# Designing a minibinder for a MerR family transcriptional regulator

The target is a MerR family transcriptional regulator from Chloroflexota.

Target sequence: MTNVSQHEPVFQISVVSRMVGIHQQTIRSYERVGLLRPARSRGNTRLFSYVDVEQLRQVVRLVNDLGINLAGVEVILRLSREIAALQGELAETRRELDAARAPRDGRQGGGGNE

Starting binder sequence: METKEERLERLAPQVFLLVSLEAQKIMAPDKISPGDLSLEEMKKAFDNPEIVEKVKKILKEKYPEEDPDELMEFAKKDLE

Every structure and every effect on binding described here is a computed prediction, not a measurement.

## Round 1: Leu79→Met

What happens when Leu79, in the binder's C-terminal tail, becomes methionine? The mutation is predicted to impair binding severely. Leucine rests against the target's Gln25, whereas the methionine variant cannot be placed reliably on the target. Both side chains are hydrophobic, so leucine's compact, branched shape may be what matters. The starting design remains the running best.

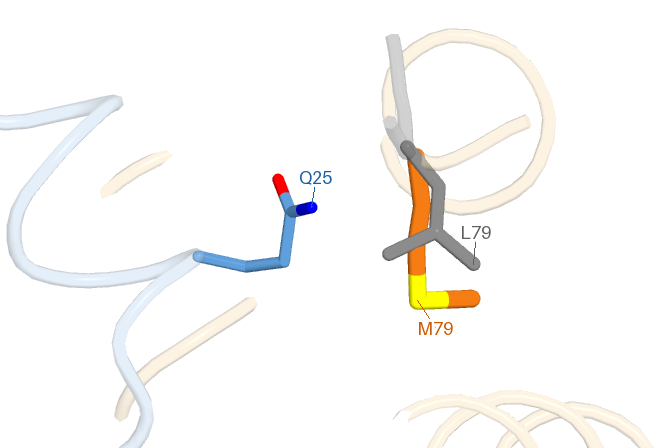
Leu79→Met beside the target's Gln25, with the old side chain in gray, the new one in orange and target residues in blue. The close-ups each come from a single predicted structure, whose polar contacts are dashed; the discussion ignores those that don't recur across predictions.

## Round 2: Pro13→Ala

How does alanine compare with Pro13 in the binder's first helix? Predicted binding is about the same. Proline nestles among the target's Ser29, Tyr30, Val33 and Leu70, and alanine keeps only Tyr30. Meanwhile the binder's Arg10 gains a contact with the target's Ala71, which may offset the loss. The mutation is not kept.

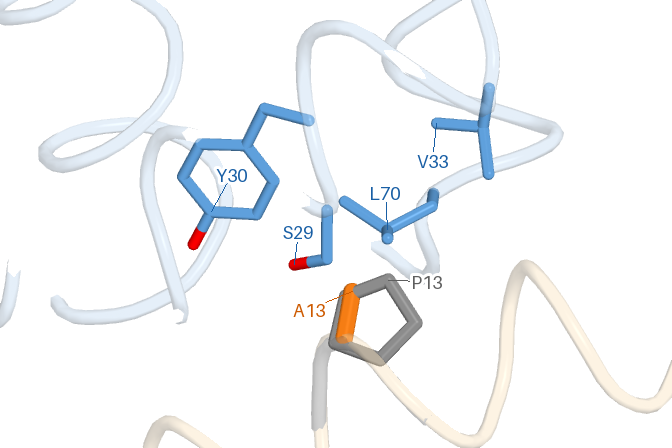
Pro13→Ala with the target's Ser29, Tyr30, Val33 and Leu70.

## Round 3: Leu39→Ile

What if Leu39, in the binder's second helix, becomes its isomer isoleucine? The modelled interaction gets weaker, so leucine stays. It only grazes the target's His23 and Gln25, and the variant has no dependable bound arrangement. Isoleucine branches closer to the backbone and generally suits helices less well, but the contacts themselves offer little explanation.

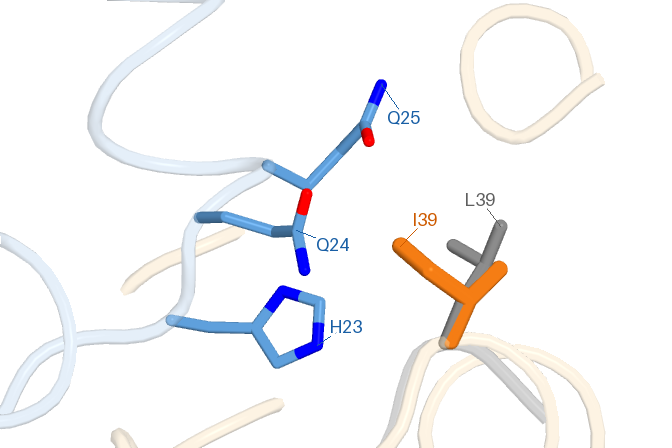
Leu39→Ile near the target's His23, Gln24 and Gln25.

## Round 4: Gly35→Lys

Suppose Gly35, in the loop before the binder's second helix, becomes lysine: what follows? The predicted effect is strongly negative. Glycine's backbone hydrogen-bonds to the target's Ser17 and to the backbone of its Gly21. With lysine, no convincing complex emerges. This close approach may depend on glycine's small size and unusual backbone freedom, and glycine is retained.

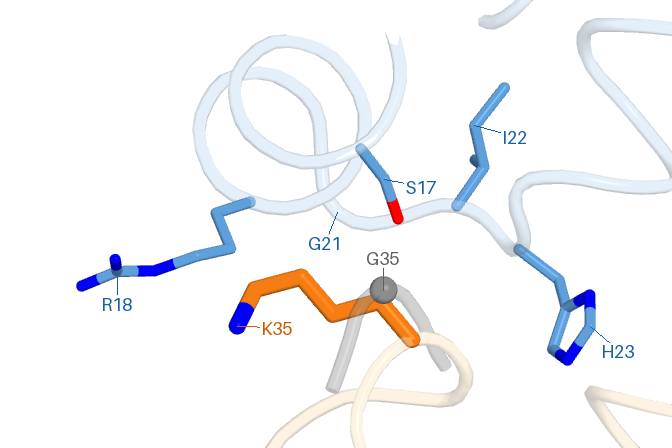
Gly35→Lys with the target's Ser17, Arg18, Gly21, Ile22 and His23.

## Round 5: Leu39→Asp

What does a negatively charged aspartate do in place of the binder's Leu39? It is predicted to improve binding. Where leucine merely brushed the target's His23 and Gln25, aspartate forms a salt bridge with the target's Arg28. The binder's Glu80 also gains packing and a salt bridge with that arginine, along with a backbone hydrogen bond to the target's Gln25.

The likely lesson is that this position benefits more from complementing a nearby positive charge than from the hydrophobic bulk of leucine or isoleucine. Asp39 is carried forward in the new running best.

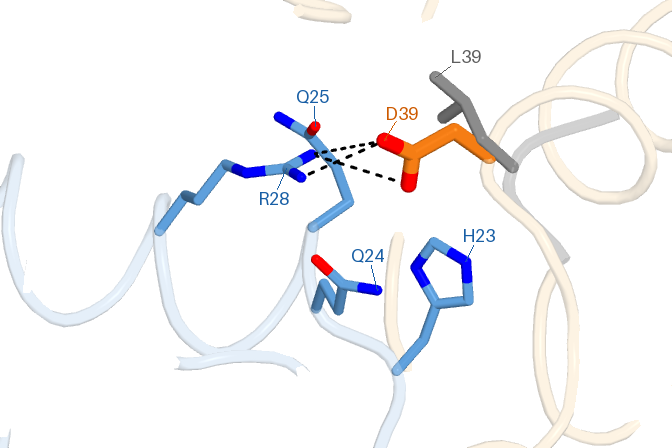
Leu39→Asp with the target's His23, Gln24, Gln25 and Arg28.

## Round 6: Leu17→Gln

And if Leu17, on the binder's first helix, becomes glutamine? This variant is expected to be a stronger binder. Leucine hardly engages the target's Thr26 and Asn64, while glutamine settles against Asn64, its amide plausibly a better match for these polar neighbours.

Elsewhere, the binder's Ser20 and Leu37 now lean on the target's His23, and its Met42 reaches the target's Gln25, though its Glu80 loses the backbone hydrogen bond to Gln25. Some of the benefit may therefore be indirect. The running best now carries Gln17 and Asp39.

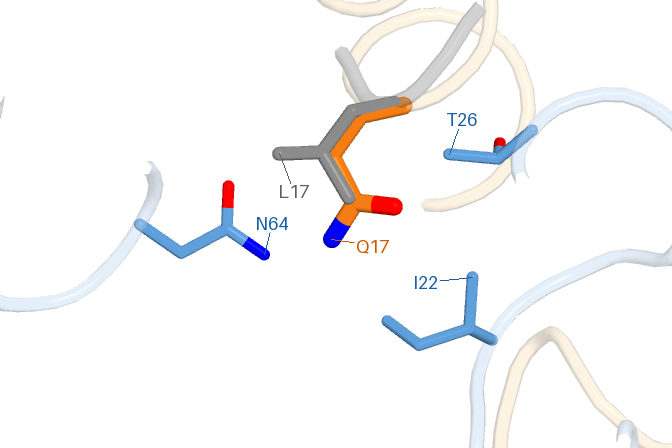
Leu17→Gln among the target's Ile22, Thr26 and Asn64.

## Round 7: Met42→Leu

How does the binder's second helix respond to leucine in place of Met42? The modelled interaction is essentially unchanged. Either side chain lies against the target's His23 and Gln25, suggesting that both offer enough nonpolar surface. The binder's Glu80 regains its backbone hydrogen bond to Gln25 without evident benefit, and methionine stays.

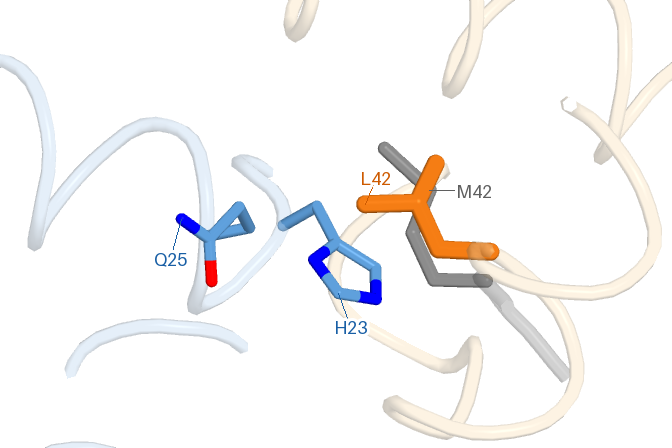
Met42→Leu next to the target's His23 and Gln25.

## Round 8: Leu37→Phe

What would you expect from phenylalanine at Leu37 in the binder's loop? It is predicted to destabilize the complex and is set aside. Like leucine, it touches the target's His23 and hydrogen-bonds to it through the backbone. However, the binder's Ser20 loses contact with that histidine, so the larger ring may disturb the surrounding fit.

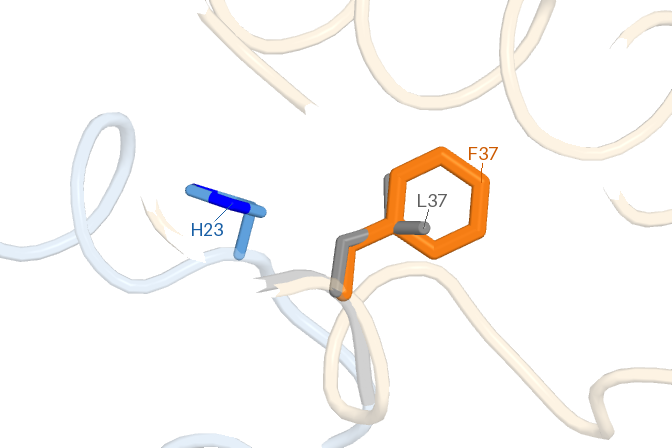
Leu37→Phe beside the target's His23.

## Round 9: Ser20→Tyr

What comes of exchanging Ser20, in the binder's first helix, for tyrosine? The result is expected to be a much weaker binder. Tyrosine still meets the target's His23, but the loop's contacts shift. The binder's Ser33 leaves the target's Gly21, and its Ser38 loses a backbone hydrogen bond to His23.

New contacts from the binder's Pro34 to the target's Gly21 and Ile22, and from its Glu80 to the target's Gln25, do not compensate. The bulky ring probably pushes the loop out of position, and serine is kept.

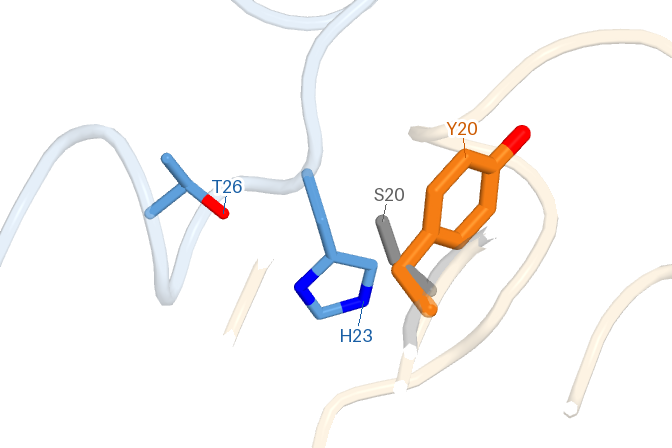
Ser20→Tyr with the target's His23 and Thr26.

## Round 10: Gln17→Asp

Where does replacing the binder's Gln17 with aspartate lead? The predicted effect is about neutral. Glutamine's packing against the target's Asn64 gives way to a hydrogen bond, and aspartate adds packing and a backbone hydrogen bond with the target's Thr26. The cost of stripping water from a charged group may cancel these gains. The running best keeps glutamine.

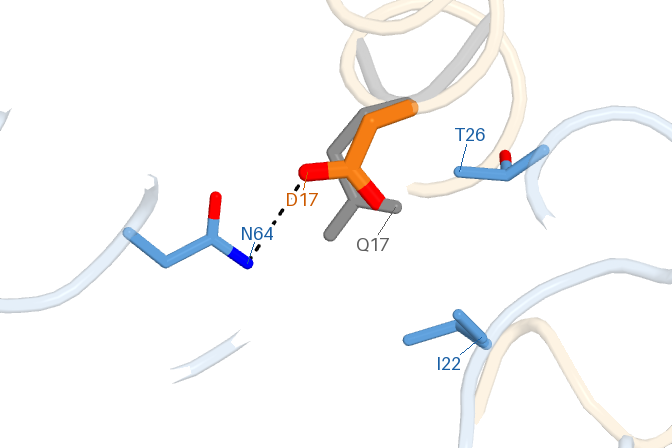
Gln17→Asp with the target's Ile22, Thr26 and Asn64.

## Round 11: Glu9→Ser

What if Glu9, on the binder's first helix, becomes a small, neutral serine? Predicted binding hardly moves. Glutamate lies along the target's Arg32 and forms a salt bridge with it, while serine only skims the target's Arg32 and Val33. The bridge seems dispensable, perhaps because the binder's Asp78 and Glu80 also pair with that arginine. Glu9 stays.

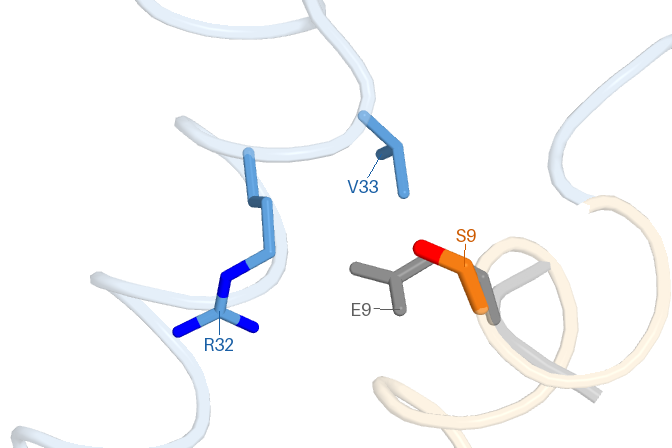
Glu9→Ser near the target's Arg32 and Val33.

## Round 12: Glu80→His

How does histidine fare in place of the binder's terminal Glu80? The complex is predicted to be about as stable as before, and glutamate is retained. Salt bridges to the target's Arg28, Arg32 and Arg46 disappear, but histidine still rests on Arg28 and adds a backbone hydrogen bond to the target's Gln25. Charge pairs at a presumably mobile chain end may be worth little.

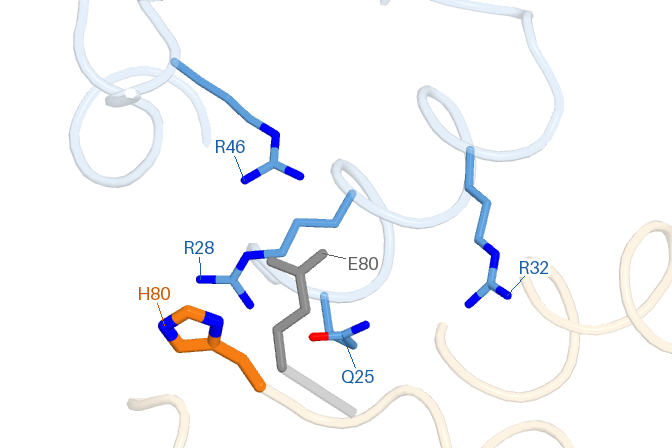
Glu80→His with the target's Gln25, Arg28, Arg32 and Arg46.

## Round 13: Pro34→Leu

What happens when Pro34 in the binder's loop becomes leucine? The modelled interaction gets far weaker, so proline stays. It makes only glancing contact with the target's Gly21, Ile22 and His23, yet the leucine variant cannot be positioned with any certainty. Proline restricts the backbone, so its role may be to shape the loop for its neighbours.

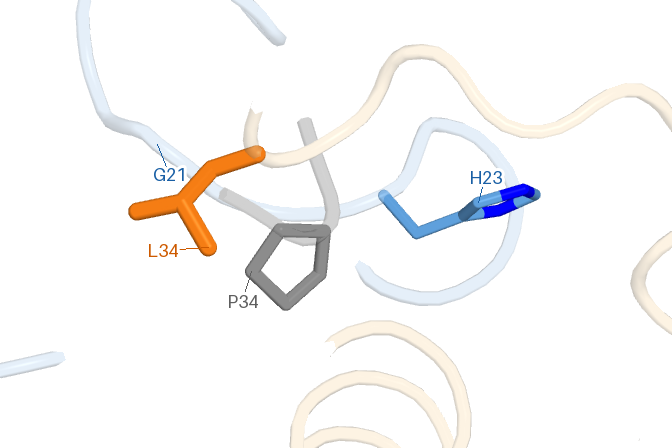
Pro34→Leu near the target's Gly21 and His23.

## Round 14: Pro34→Asn

What about asparagine, a polar residue common in turns, at the same position? This too is predicted to impair binding severely and is dropped. Again, proline's light touch on the target gives way to an uncertain placement. That polar and hydrophobic replacements fare alike supports the inference that the ring's constraint matters.

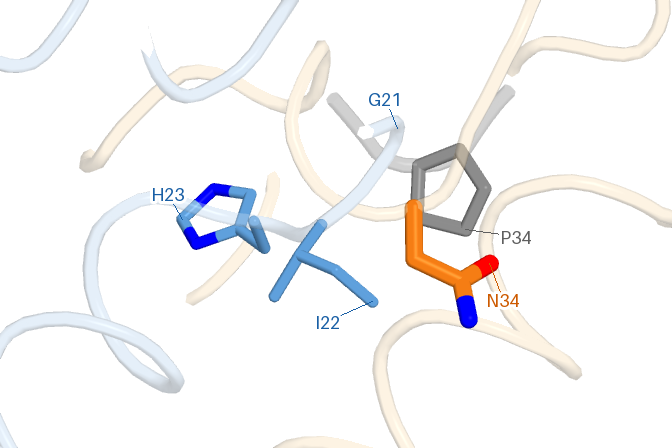
Pro34→Asn, laid onto the running best's pose, with the target's Gly21, Ile22 and His23.

## Round 15: Gly35→Arg

How does arginine compare with the binder's Gly35? It is predicted to destabilize the complex greatly. Arginine spreads over the target's Ser17, Arg18, Gly21 and Ile22 and hydrogen-bonds to the backbone of Arg18. Yet glycine's backbone bond to Ser17 is gone, as is the contact between the binder's Ser33 and the target's Gly21.

As with lysine, a long, positive side chain may spoil the loop's close fit or be unwelcome near Arg18, whatever contacts it adds. Glycine remains.

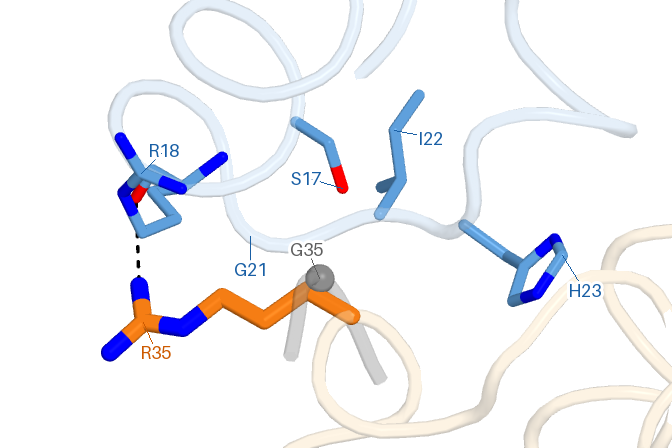
Gly35→Arg among the target's Ser17, Arg18, Gly21, Ile22 and His23.

## Round 16: Glu9→Phe

What does an aromatic phenylalanine do in place of the binder's Glu9? It is expected to bind about equally well. The salt bridge to the target's Arg32 is traded for ring contacts with its Arg32 and Val33, and the binder's Glu80 recovers its backbone bond to the target's Gln25. Together with serine, this suggests a tolerant position. The running best is unchanged.

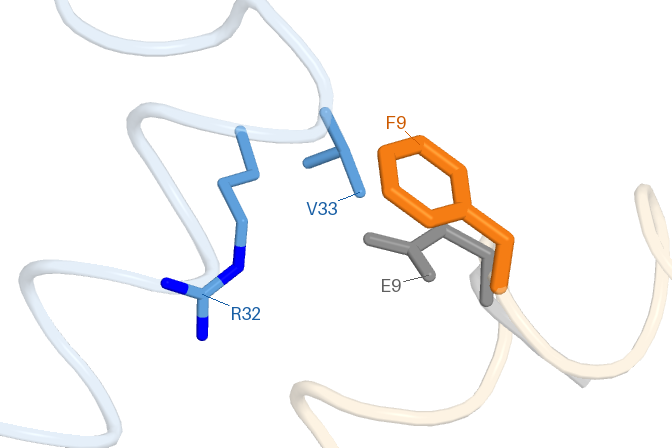
Glu9→Phe beside the target's Arg32 and Val33.

## Round 17: Leu37→Arg

And if Leu37 in the binder's loop becomes arginine? The predicted effect is sharply negative, and leucine stays. Leucine holds the target's His23 through packing and a backbone hydrogen bond, whereas the arginine variant yields no trustworthy bound structure. Considering phenylalanine as well, this spot appears to prefer a nonpolar side chain of moderate size.

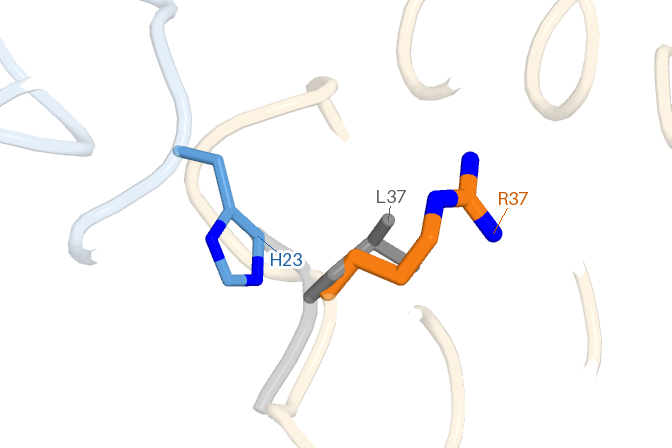
Leu37→Arg next to the target's His23.

## Round 18: Met42→Thr

What follows from putting threonine at Met42 in the binder's second helix? The variant is expected to be a weaker binder and is not kept. Threonine still touches the target's His23 and adds a hydrogen bond to it, but no longer reaches the target's Gln25. The binder's Leu37 also loses its packing against His23.

New backbone hydrogen bonds from the binder's Gln17 and Glu80 to the target's Thr26 and Gln25, respectively, do not make up the difference. The longer nonpolar reach of methionine or leucine seems more useful.

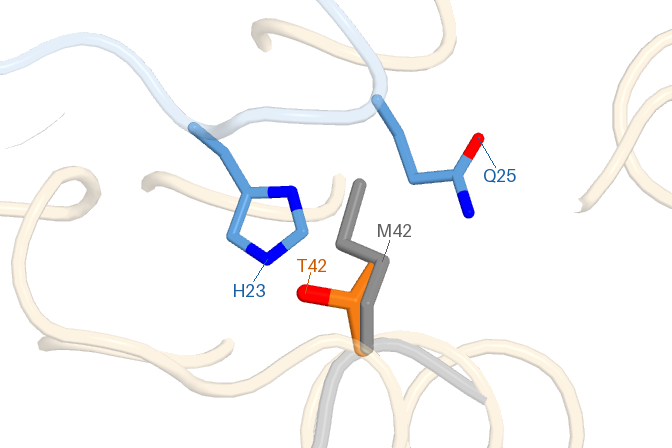
Met42→Thr with the target's His23 and Gln25.

## Round 19: Pro13→Trp

What would tryptophan do at Pro13 in the binder's first helix? The modelled interaction becomes much weaker, so proline remains. On the target, tryptophan keeps Tyr30 and reaches Val63 but gives up Ser29, Val33 and Leu70. The binder's Asp78 also loses its packing against the target's Arg32. Since alanine sheds the same proline contacts without penalty, excess bulk is the likelier cause.

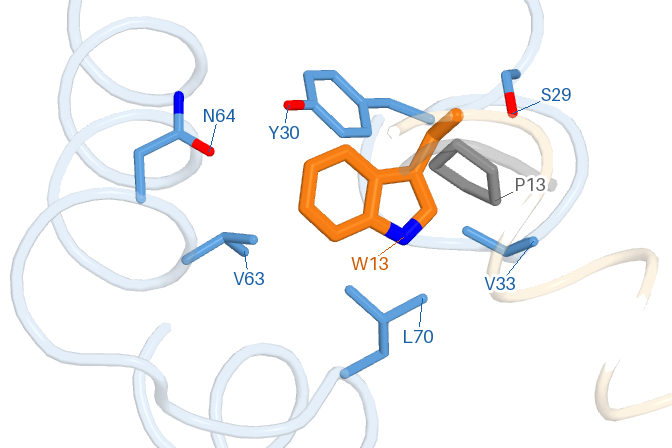
Pro13→Trp with the target's Ser29, Tyr30, Val33, Val63, Asn64 and Leu70.

## The resulting design: Leu17→Gln + Leu39→Asp

The best design of the series carries Leu17→Gln + Leu39→Asp and is expected to be a far stronger binder than the start, with a confidently modelled interface.

Final binder sequence: METKEERLERLAPQVFQLVSLEAQKIMAPDKISPGDLSDEEMKKAFDNPEIVEKVKKILKEKYPEEDPDELMEFAKKDLE

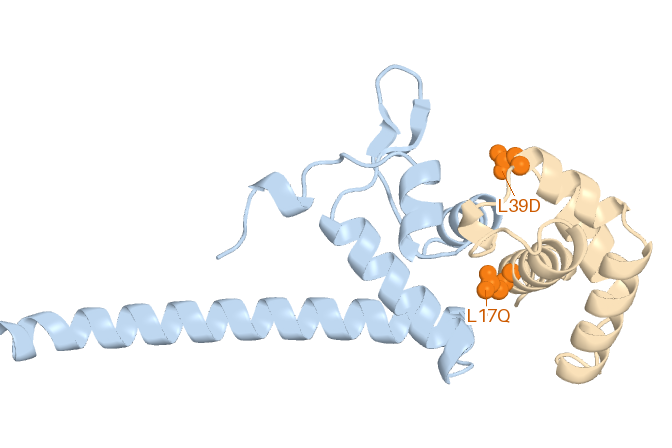
The whole final complex, with the target in pale blue, the binder in pale orange and the side chains of Gln17 and Asp39 as orange spheres.

## What does this target want from a binder?

The predictions favor polar partners for polar target surface: an aspartate at binder position 39 facing the target's Arg28, and glutamine or aspartate at position 17 beside the target's Asn64.

They also favor a loop lying close along the target's Ser17, Gly21 and His23, held by backbone hydrogen bonds and apparently shaped by the binder's Pro34 and Gly35. Around the target's His23 and Gln25, the preferred binder residues are a small serine at 20, leucine at 37 and 79, and methionine or leucine at 42. Binder position 13 suits a compact proline or alanine against the target's Tyr30. The binder's Phe16 and Asp78 also sit in the interface, though no variant tests them, while positions 9 and 80 each tolerate losing their salt bridges.

The predictions argue against large aromatic rings at binder positions 13, 20 and 37, long positive side chains at 35 and 37, and replacing Pro34. They also disfavor threonine at 42 and even the seemingly mild choices of isoleucine at 39 and methionine at 79.